# Mutating a helical minibinder against TTC28

The surface covered by the binder lay near the start of the target sequence, where helices presented leucines and tyrosines among histidines and charged side chains. The target was TTC28 protein from Branchiostoma lanceolatum, possibly a single domain of it.

Target sequence: MHRKQLHSPRTAIQYYEQHLALARQLMDRHEEGLAYNNLGLAHYEMGEYETALEWHQKHLKMSQESGDKTAQITAHQNIAASYGALGKLDLARSHYQSAMTIAMETGDKQEQEDIARSLGKLQ

The starting design, a 67-residue minibinder with two helices facing this surface, served as the first baseline.

Starting sequence: MKEEIKEVLRELLKVTRKMSKIMAESAKKNGDSDPEDSEESLEDLIKEFNELLKRLKELMKEEAKKR

Computed backbone of the complex, before any changes:
């Protein structure tokens, strides 16, 4: 199998879906969330922004149910980026602001700086 | 679920996590070094994944015989 084909987003999605199925069989919510995030990122890379939103919203919901603040920040940022790519700037801003609120609660300065940079780009 | 089957499922999950990490790093356009083969090559991980899937299928077939 060619190295280039192994790294394509379509090929990556196949393995992320198998990862998701395995995580569900083991009831491993942490790994399930990682699969949602990776699937969303792969679809985003292919320009499938509405599909990416669906996966990232699953990631957000799971991270909220588990109380995983770091995952909540990541999910909000990725939802915001997807809305931004769709031209829905008010929704993008709202989700970046949600991520910022959580990052301030956790005290994660690097995340706060990254989110502020993203918000500045939206205007 | 039989413990042996659960253990193979866990091994499969570890392999897919390693593959996911390699693929995510490649997508970011190697800013530093190539997503080099220092960890494990993606080809080796796919081979391991398929071997574990084969073993999983064998274990599930054996479990079905026991009812």
């Amino acid at each position: 199998m060619h190295r280039k084909q192994l790294h394509s987003p379509r090929t990556a999605i196949q393995y992320y879906e198998q990862h998701l199925a395995l995580a569900r069989q083991l009831m491993d919510r942490h790994e399930e969330g990682l699969a949602y995030n990776n699937l969303g990122l792969a679809h985003y890379e292919m320009g499938e922004y509405e599909t990416a939103l669906e996966w990232h919203q699953k990631h957000l919901k799971m991270s909220q149910e588990s109380g995983d603040k770091t995952a909540q920040i990541t999910a909000h940022q990725n939802i915001a980026a997807s809305y931004g790519a769709l031209g829905k700037l008010d929704l993008a801003r709202s989700h970046y602001q949600s991520a910022m609120t959580i990052a301030m609660e956790t005290g994660d300065k690097q995340e706060q700086e990254d989110i502020a940079r993203s918000l500045g780009k939206l205007q | 679920m039989k413990e042996e089957i659960k253990e193979v499922l866990r091994e499969l999950l570890k392999v897919t996590r390693k593959m996911s990490k390699i693929m995510a790093e490649s997508a970011k356009k190697n800013g530093d070094s190539d997503p080099e083969d220092s960890e494990e090559s993606l080809e080796d991980l796919i081979k391991e994944f398929n071997e574990l899937l084969k073993r999983l299928k064998e274990l599930m077939k054996e479990e079905a015989k026991k009812r």

All mutations were in the binder, and each mutant was compared with the baseline, the best design up to that point. The structures and binding effects were calculated, and only experiments could confirm them.

## Leu13Met and Arg17Tyr

Leu13Met with Arg17Tyr decreased predicted affinity. On the first helix, Leu13 had packed against target His19, Ala23, Leu26 and Glu31, while Arg17 formed a salt bridge with that glutamate. The mutant had no reliable pose, but tyrosine lacks the charge that the bridge required.

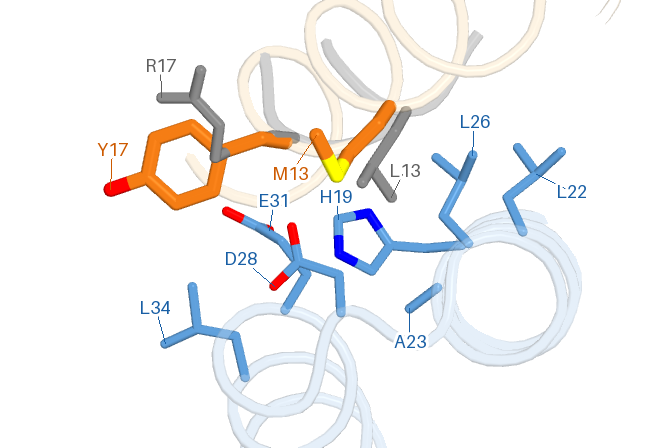
Leu13Met and Arg17Tyr on the baseline pose near target His19, Leu26 and Glu31, with old side chains gray, new ones orange and target residues blue. Throughout, dashed lines are the polar contacts of just the one model drawn; some don't hold up in repeat predictions, and the text doesn't count them.

## Arg10Lys and Ala27Val

The Arg10Lys, Ala27Val mutant ranked about level with the baseline and was not kept. Lysine, also long and positive, preserved the packing on target Leu26. Valine firmed up a marginal contact with target Glu45, without evident benefit.

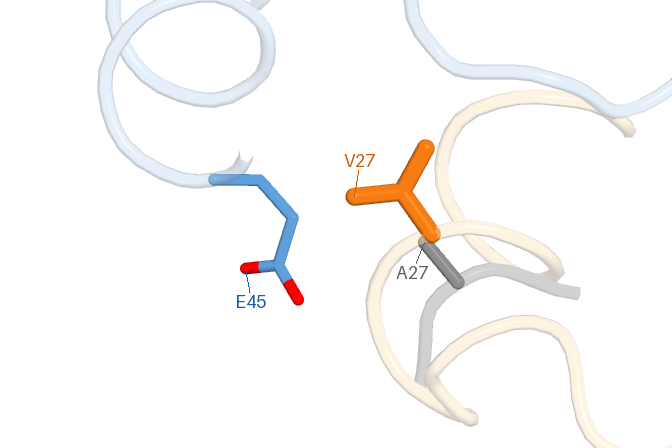
Ala27Val beside target Glu45.

## Leu12Val, Ala27His and Leu42Ala

Combining Leu12Val, Ala27His and Leu42Ala lowered the ranking. Leu12 had rested on target Leu22, and Leu42, on the second helix, on target Leu6. Shortening both may have removed hydrophobic packing, although no dependable pose emerged to confirm this.

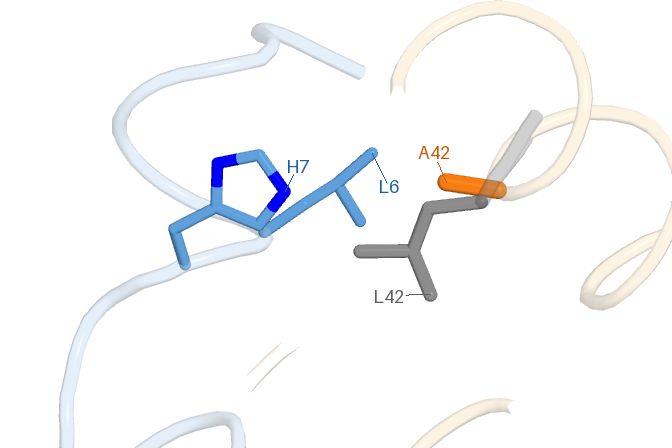
Leu42Ala on the baseline pose, near target Leu6 and His7.

## Met23Leu and Ile46Val

Predicted affinity was essentially unchanged by Met23Leu with Ile46Val, so the baseline stood. Position 23 kept its contact with target Ala12 and exchanged target Tyr15 for His7. The smaller Val46 still reached target Tyr15 but lost target Leu6.

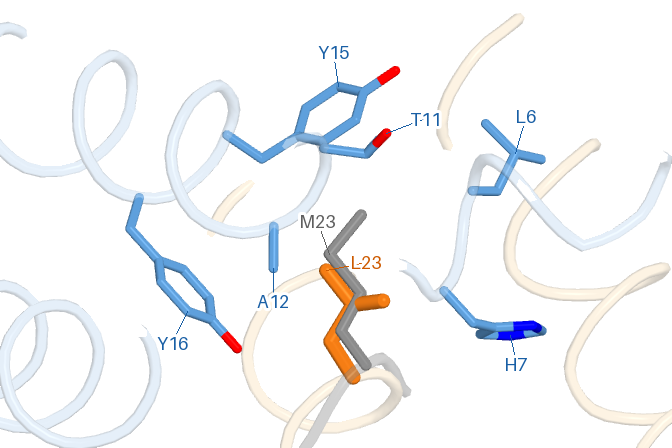
Met23Leu among target His7, Ala12 and Tyr15.

## Glu7His and Met23Leu

Glu7His with Met23Leu increased predicted affinity, and this mutant became the baseline. Leu23 retained target Ala12 and Tyr15 and added target His7 and Tyr16, suggesting that a branched hydrophobic side chain suited this ring-lined site. Binder Ser26 also gained a hydrogen bond to target His7. Position 7 made no steady contact before or after, but neither mutation was tested alone.

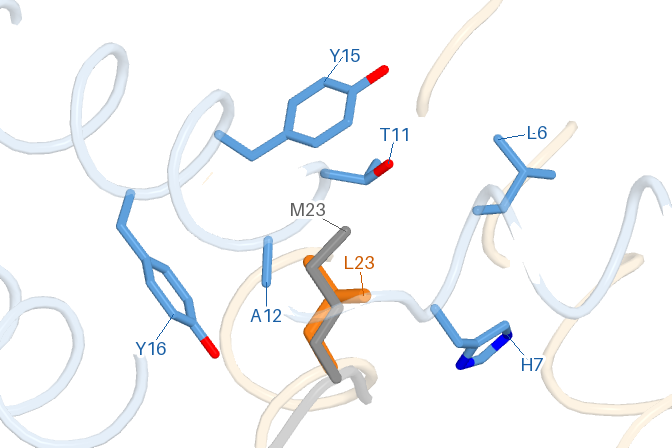
Met23Leu with target His7, Ala12, Tyr15 and Tyr16.

## Leu9Val and Leu13Tyr

The Leu9Val, Leu13Tyr mutant ranked far lower and could not be placed with confidence. Leu9 had packed on target Leu26, and Leu13 had sat among target His19, Leu22, Ala23, Leu26 and Glu31. Valine may have been too short, or tyrosine too bulky for such enclosed surroundings.

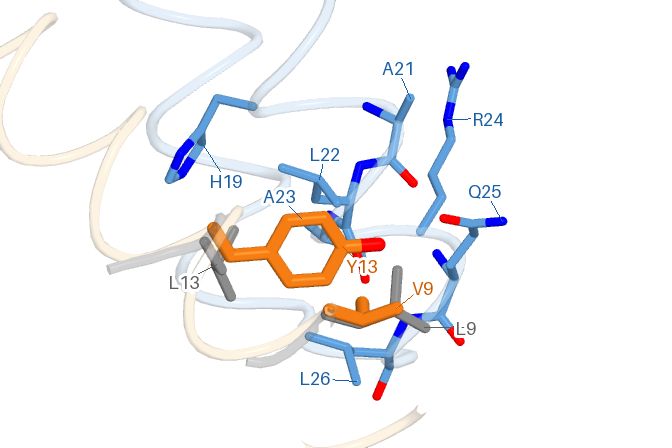
Leu13Tyr and Leu9Val on the baseline pose, near target His19, Leu22 and Leu26.

## Leu12Tyr, Ala24Leu and Phe49Met

Predicted affinity fell steeply with Leu12Tyr, Ala24Leu and Phe49Met. Leu12 had contacted target Leu22, Ala24 had grazed target Tyr16 and Asn38, and Phe49 had lain against target Gln18. Crowding by the enlarged residues or loss of the flat phenyl ring was plausible, but the pose remained unresolved.

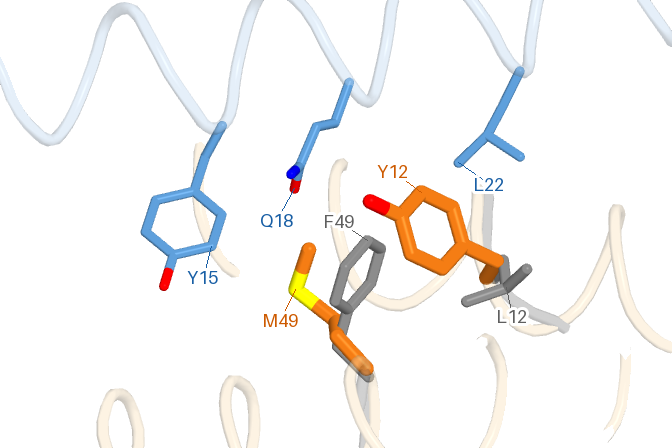
Leu12Tyr and Phe49Met on the baseline pose, near target Tyr15, Gln18 and Leu22.

## Leu9Asn and Glu39Arg

Leu9Asn with Glu39Arg ranked lower. Asn9 kept target Leu26 and added target Leu22, but offered these hydrocarbon side chains a polar amide. Position 39 still packed on target Arg3, now bringing two positive charges together. Either mismatch could have outweighed the extra contact.

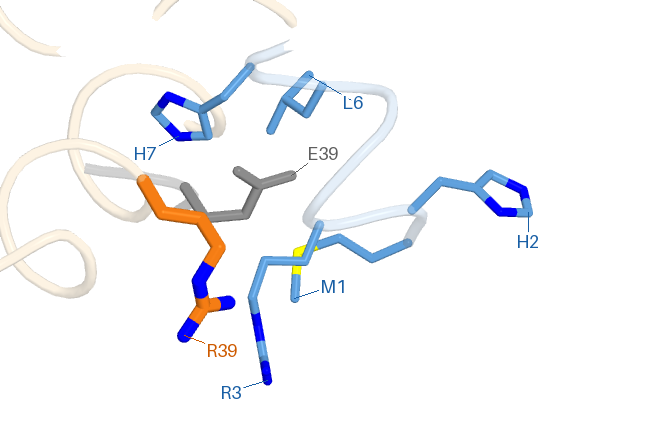
Glu39Arg near target Arg3, Leu6 and His7.

## Arg10Ser and Ala24Asn

A decrease in predicted affinity followed Arg10Ser with Ala24Asn. Short serine scarcely reached target Leu26, on which arginine and lysine had both packed. Asn24 only brushed target Tyr16, Asn38 and Leu41, and binder Leu42 lost contact with target His7.

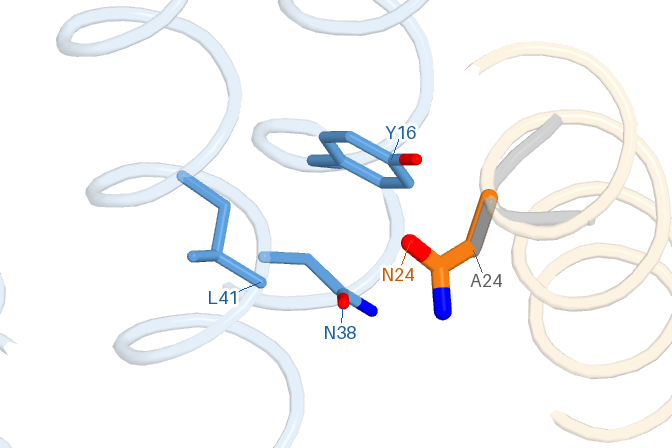
Ala24Asn near target Tyr16, Asn38 and Leu41.

## Thr16Gln, Arg17Asn and Met19Trp

Together, Thr16Gln, Arg17Asn and Met19Trp ranked far lower, with no trustworthy pose. Thr16 had hydrogen-bonded to target His19, Arg17 had paired with target Glu31, and Met19 had packed on target Tyr15. A longer polar group, a missing charge and a large indole could each have disturbed this stretch.

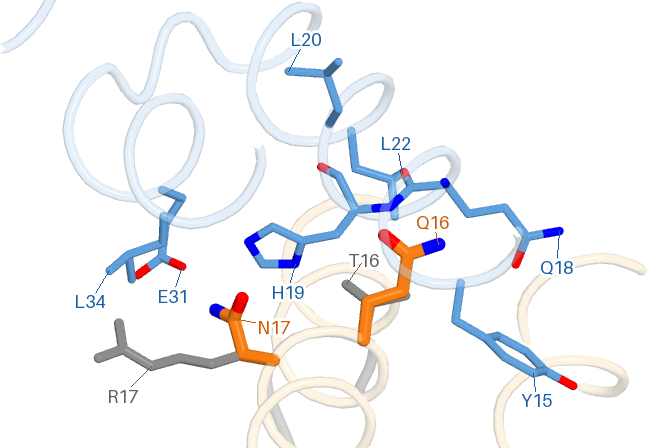
Thr16Gln and Arg17Asn on the baseline pose, near target His19 and Glu31.

## Met19Phe, Leu42Lys and Ile46Phe

Met19Phe, Leu42Lys and Ile46Phe sharply decreased predicted affinity. Met19 and Ile46 had shared target Tyr15, while Leu42 had touched target Leu6 and His7. The pose was uncertain, but two rigid rings may have crowded the tyrosine, and lysine put charge where hydrocarbon had been.

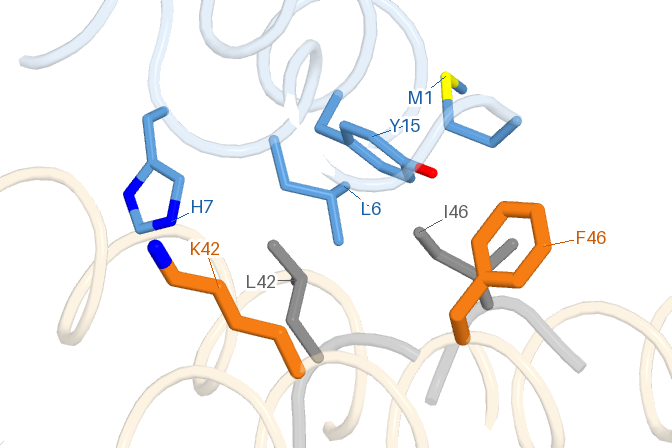
Leu42Lys and Ile46Phe near target Leu6, His7 and Tyr15.

## Ile22Phe and Leu23His

The ranking dropped a long way with Ile22Phe and Leu23His, and no convincing pose was found. Ile22 had only skimmed target His7, whereas Leu23 had nestled among target His7, Ala12, Tyr15 and Tyr16. Polar histidine may have suited that site poorly, though the added bulk at position 22 could also have mattered.

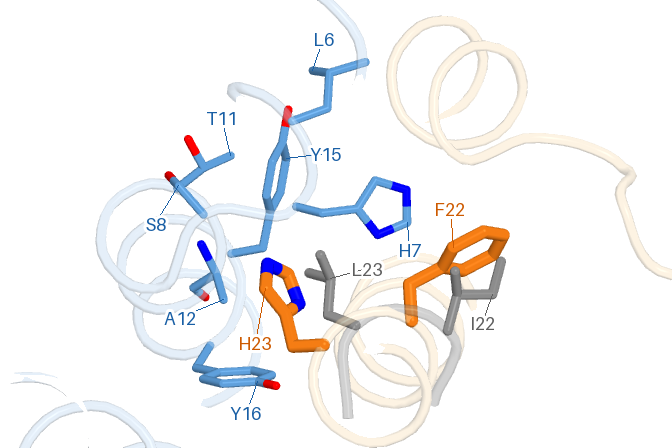
Leu23His and Ile22Phe on the baseline pose, near target His7, Ala12, Tyr15 and Tyr16.

## Leu13Val and Glu43Asp

Leu13Val with Glu43Asp caused a large decrease in predicted affinity. Val13 kept only target His19 from leucine's broad contact patch, and Asp43 lost a faint contact with target Leu6. The binder shifted, gaining contacts with target Tyr15 and Tyr16 but losing the hydrogen bond from its Thr16 to target His19. Leucine's reach had probably helped hold the helix in place.

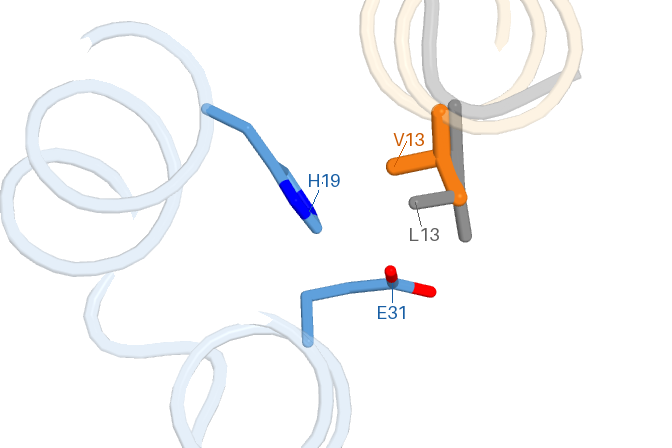
Leu13Val near target His19 and Glu31, with the old binder laid onto the new pose.

## Lys6Arg and Leu12Val

Lys6Arg with Leu12Val ranked far lower. Position 6 remained at the fringe of target Leu26, and Val12 still packed on target Leu22. However, binder Leu13 lost target Ala23, binder Arg17 stopped packing on target Glu31, and the hydrogen bond to target His19 disappeared. Valine, shorter and less helix-favoring than leucine, may have unsettled its neighbors.

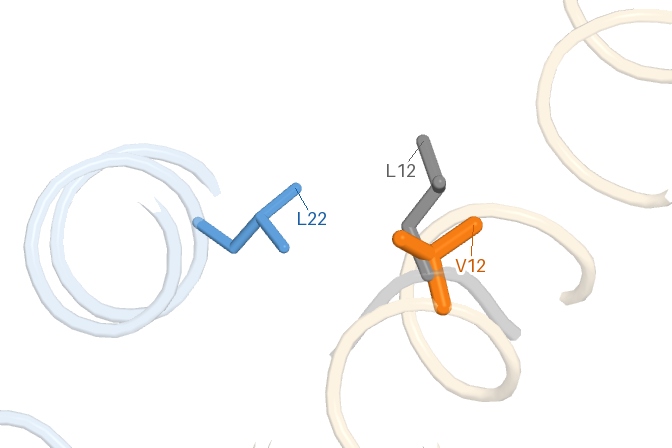
Leu12Val beside target Leu22.

## Thr16Ser and Glu39Tyr

Predicted affinity increased greatly with Thr16Ser and Glu39Tyr, making this mutant the baseline. Serine kept threonine's hydrogen bond and packing with target His19, while Tyr39 gave up target Arg3 without finding a steady partner. Binder Phe49 gained target Leu22, and binder Leu42 lost target His7. These modest changes did not explain the size of the gain.

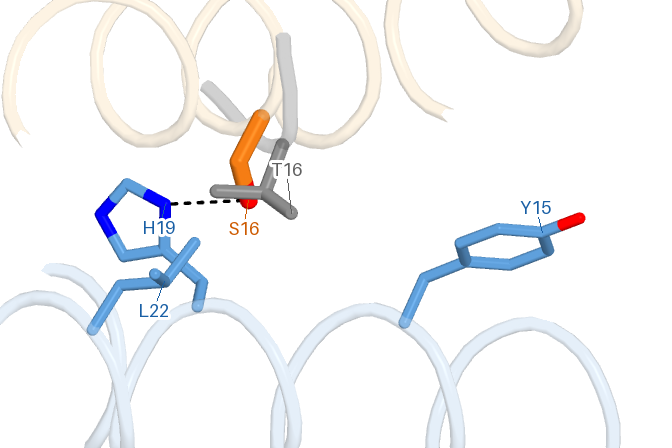
Thr16Ser among target Tyr15, His19 and Leu22.

## Ser20Thr, Ser26Ala and Leu42Phe

The Ser20Thr, Ser26Ala, Leu42Phe mutant ranked higher and replaced the baseline. With its extra methyl group, Thr20 extended packing from target Tyr16 to Tyr15 and His19. Ser26 had lacked steady contacts in the preceding baseline, but Ala26 packed on target Leu6 and hydrogen-bonded through its backbone to target His7. Phe42 kept target Leu6 and added Met1 and Tyr15.

Binder Tyr39 now engaged target Met1, although binder Ile46 lost target Tyr15. Broader nonpolar packing probably helped, but the credit could not be divided among the mutations.

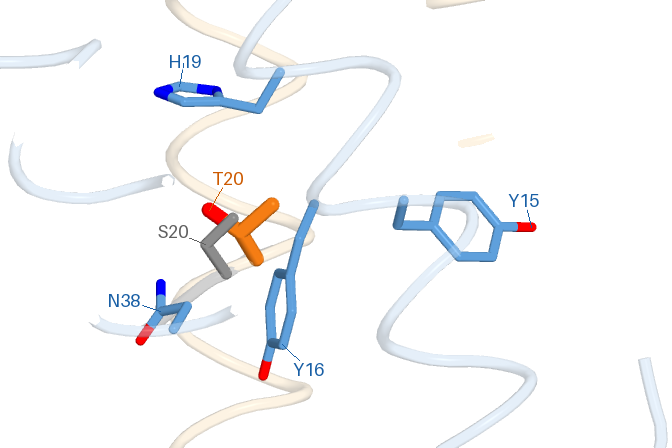
Ser20Thr among target Tyr15, Tyr16 and His19.

## The resulting design

This last mutant was the best overall, ranking far above the start with a confidently predicted interface. It carried Glu7His, Thr16Ser, Ser20Thr, Met23Leu, Ser26Ala, Glu39Tyr and Leu42Phe.

Final sequence: MKEEIKHVLRELLKVSRKMTKILAEAAKKNGDSDPEDSYESFEDLIKEFNELLKRLKELMKEEAKKR

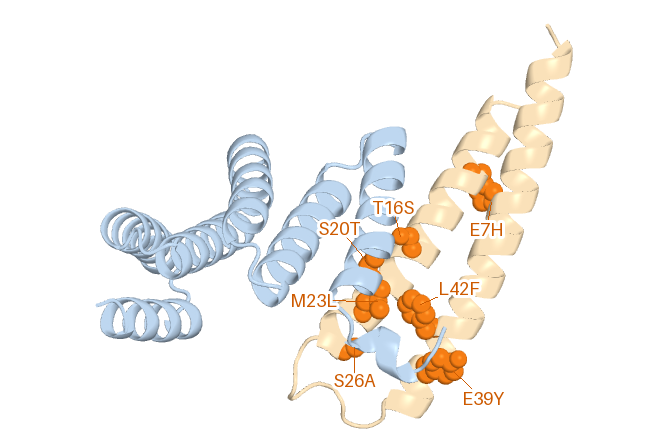
The final complex, with the target pale blue, the binder pale orange and side chains differing from the start as orange spheres.

## What the target favored

The predictions favored binder leucines at positions 9, 12 and 13 over the target patch around Leu22 and Leu26, with a long side chain at position 10. Polar contacts complemented them: a small hydroxyl residue at binder position 16 for target His19, and binder Arg17 for target Glu31.

Around target Tyr15 and Tyr16, the preferred binder residues were Met19, Thr20 and Leu23, with small Ala24 and Ala26 contributing backbone hydrogen bonds. On the binder's second helix, aromatic Tyr39 and Phe42 covered target Met1 and Leu6, Phe49 lay against target Gln18 and Leu22, and Glu36 paired with target Arg3.

Because mutations came in groups, the warnings were tentative. The predictions disfavored shortening the binder's interface leucines, placing large rings at positions 12, 13 or 19, putting polar or charged groups at positions 9, 23 or 42, removing the charge of Arg17, and bringing positive charge close to target Arg3.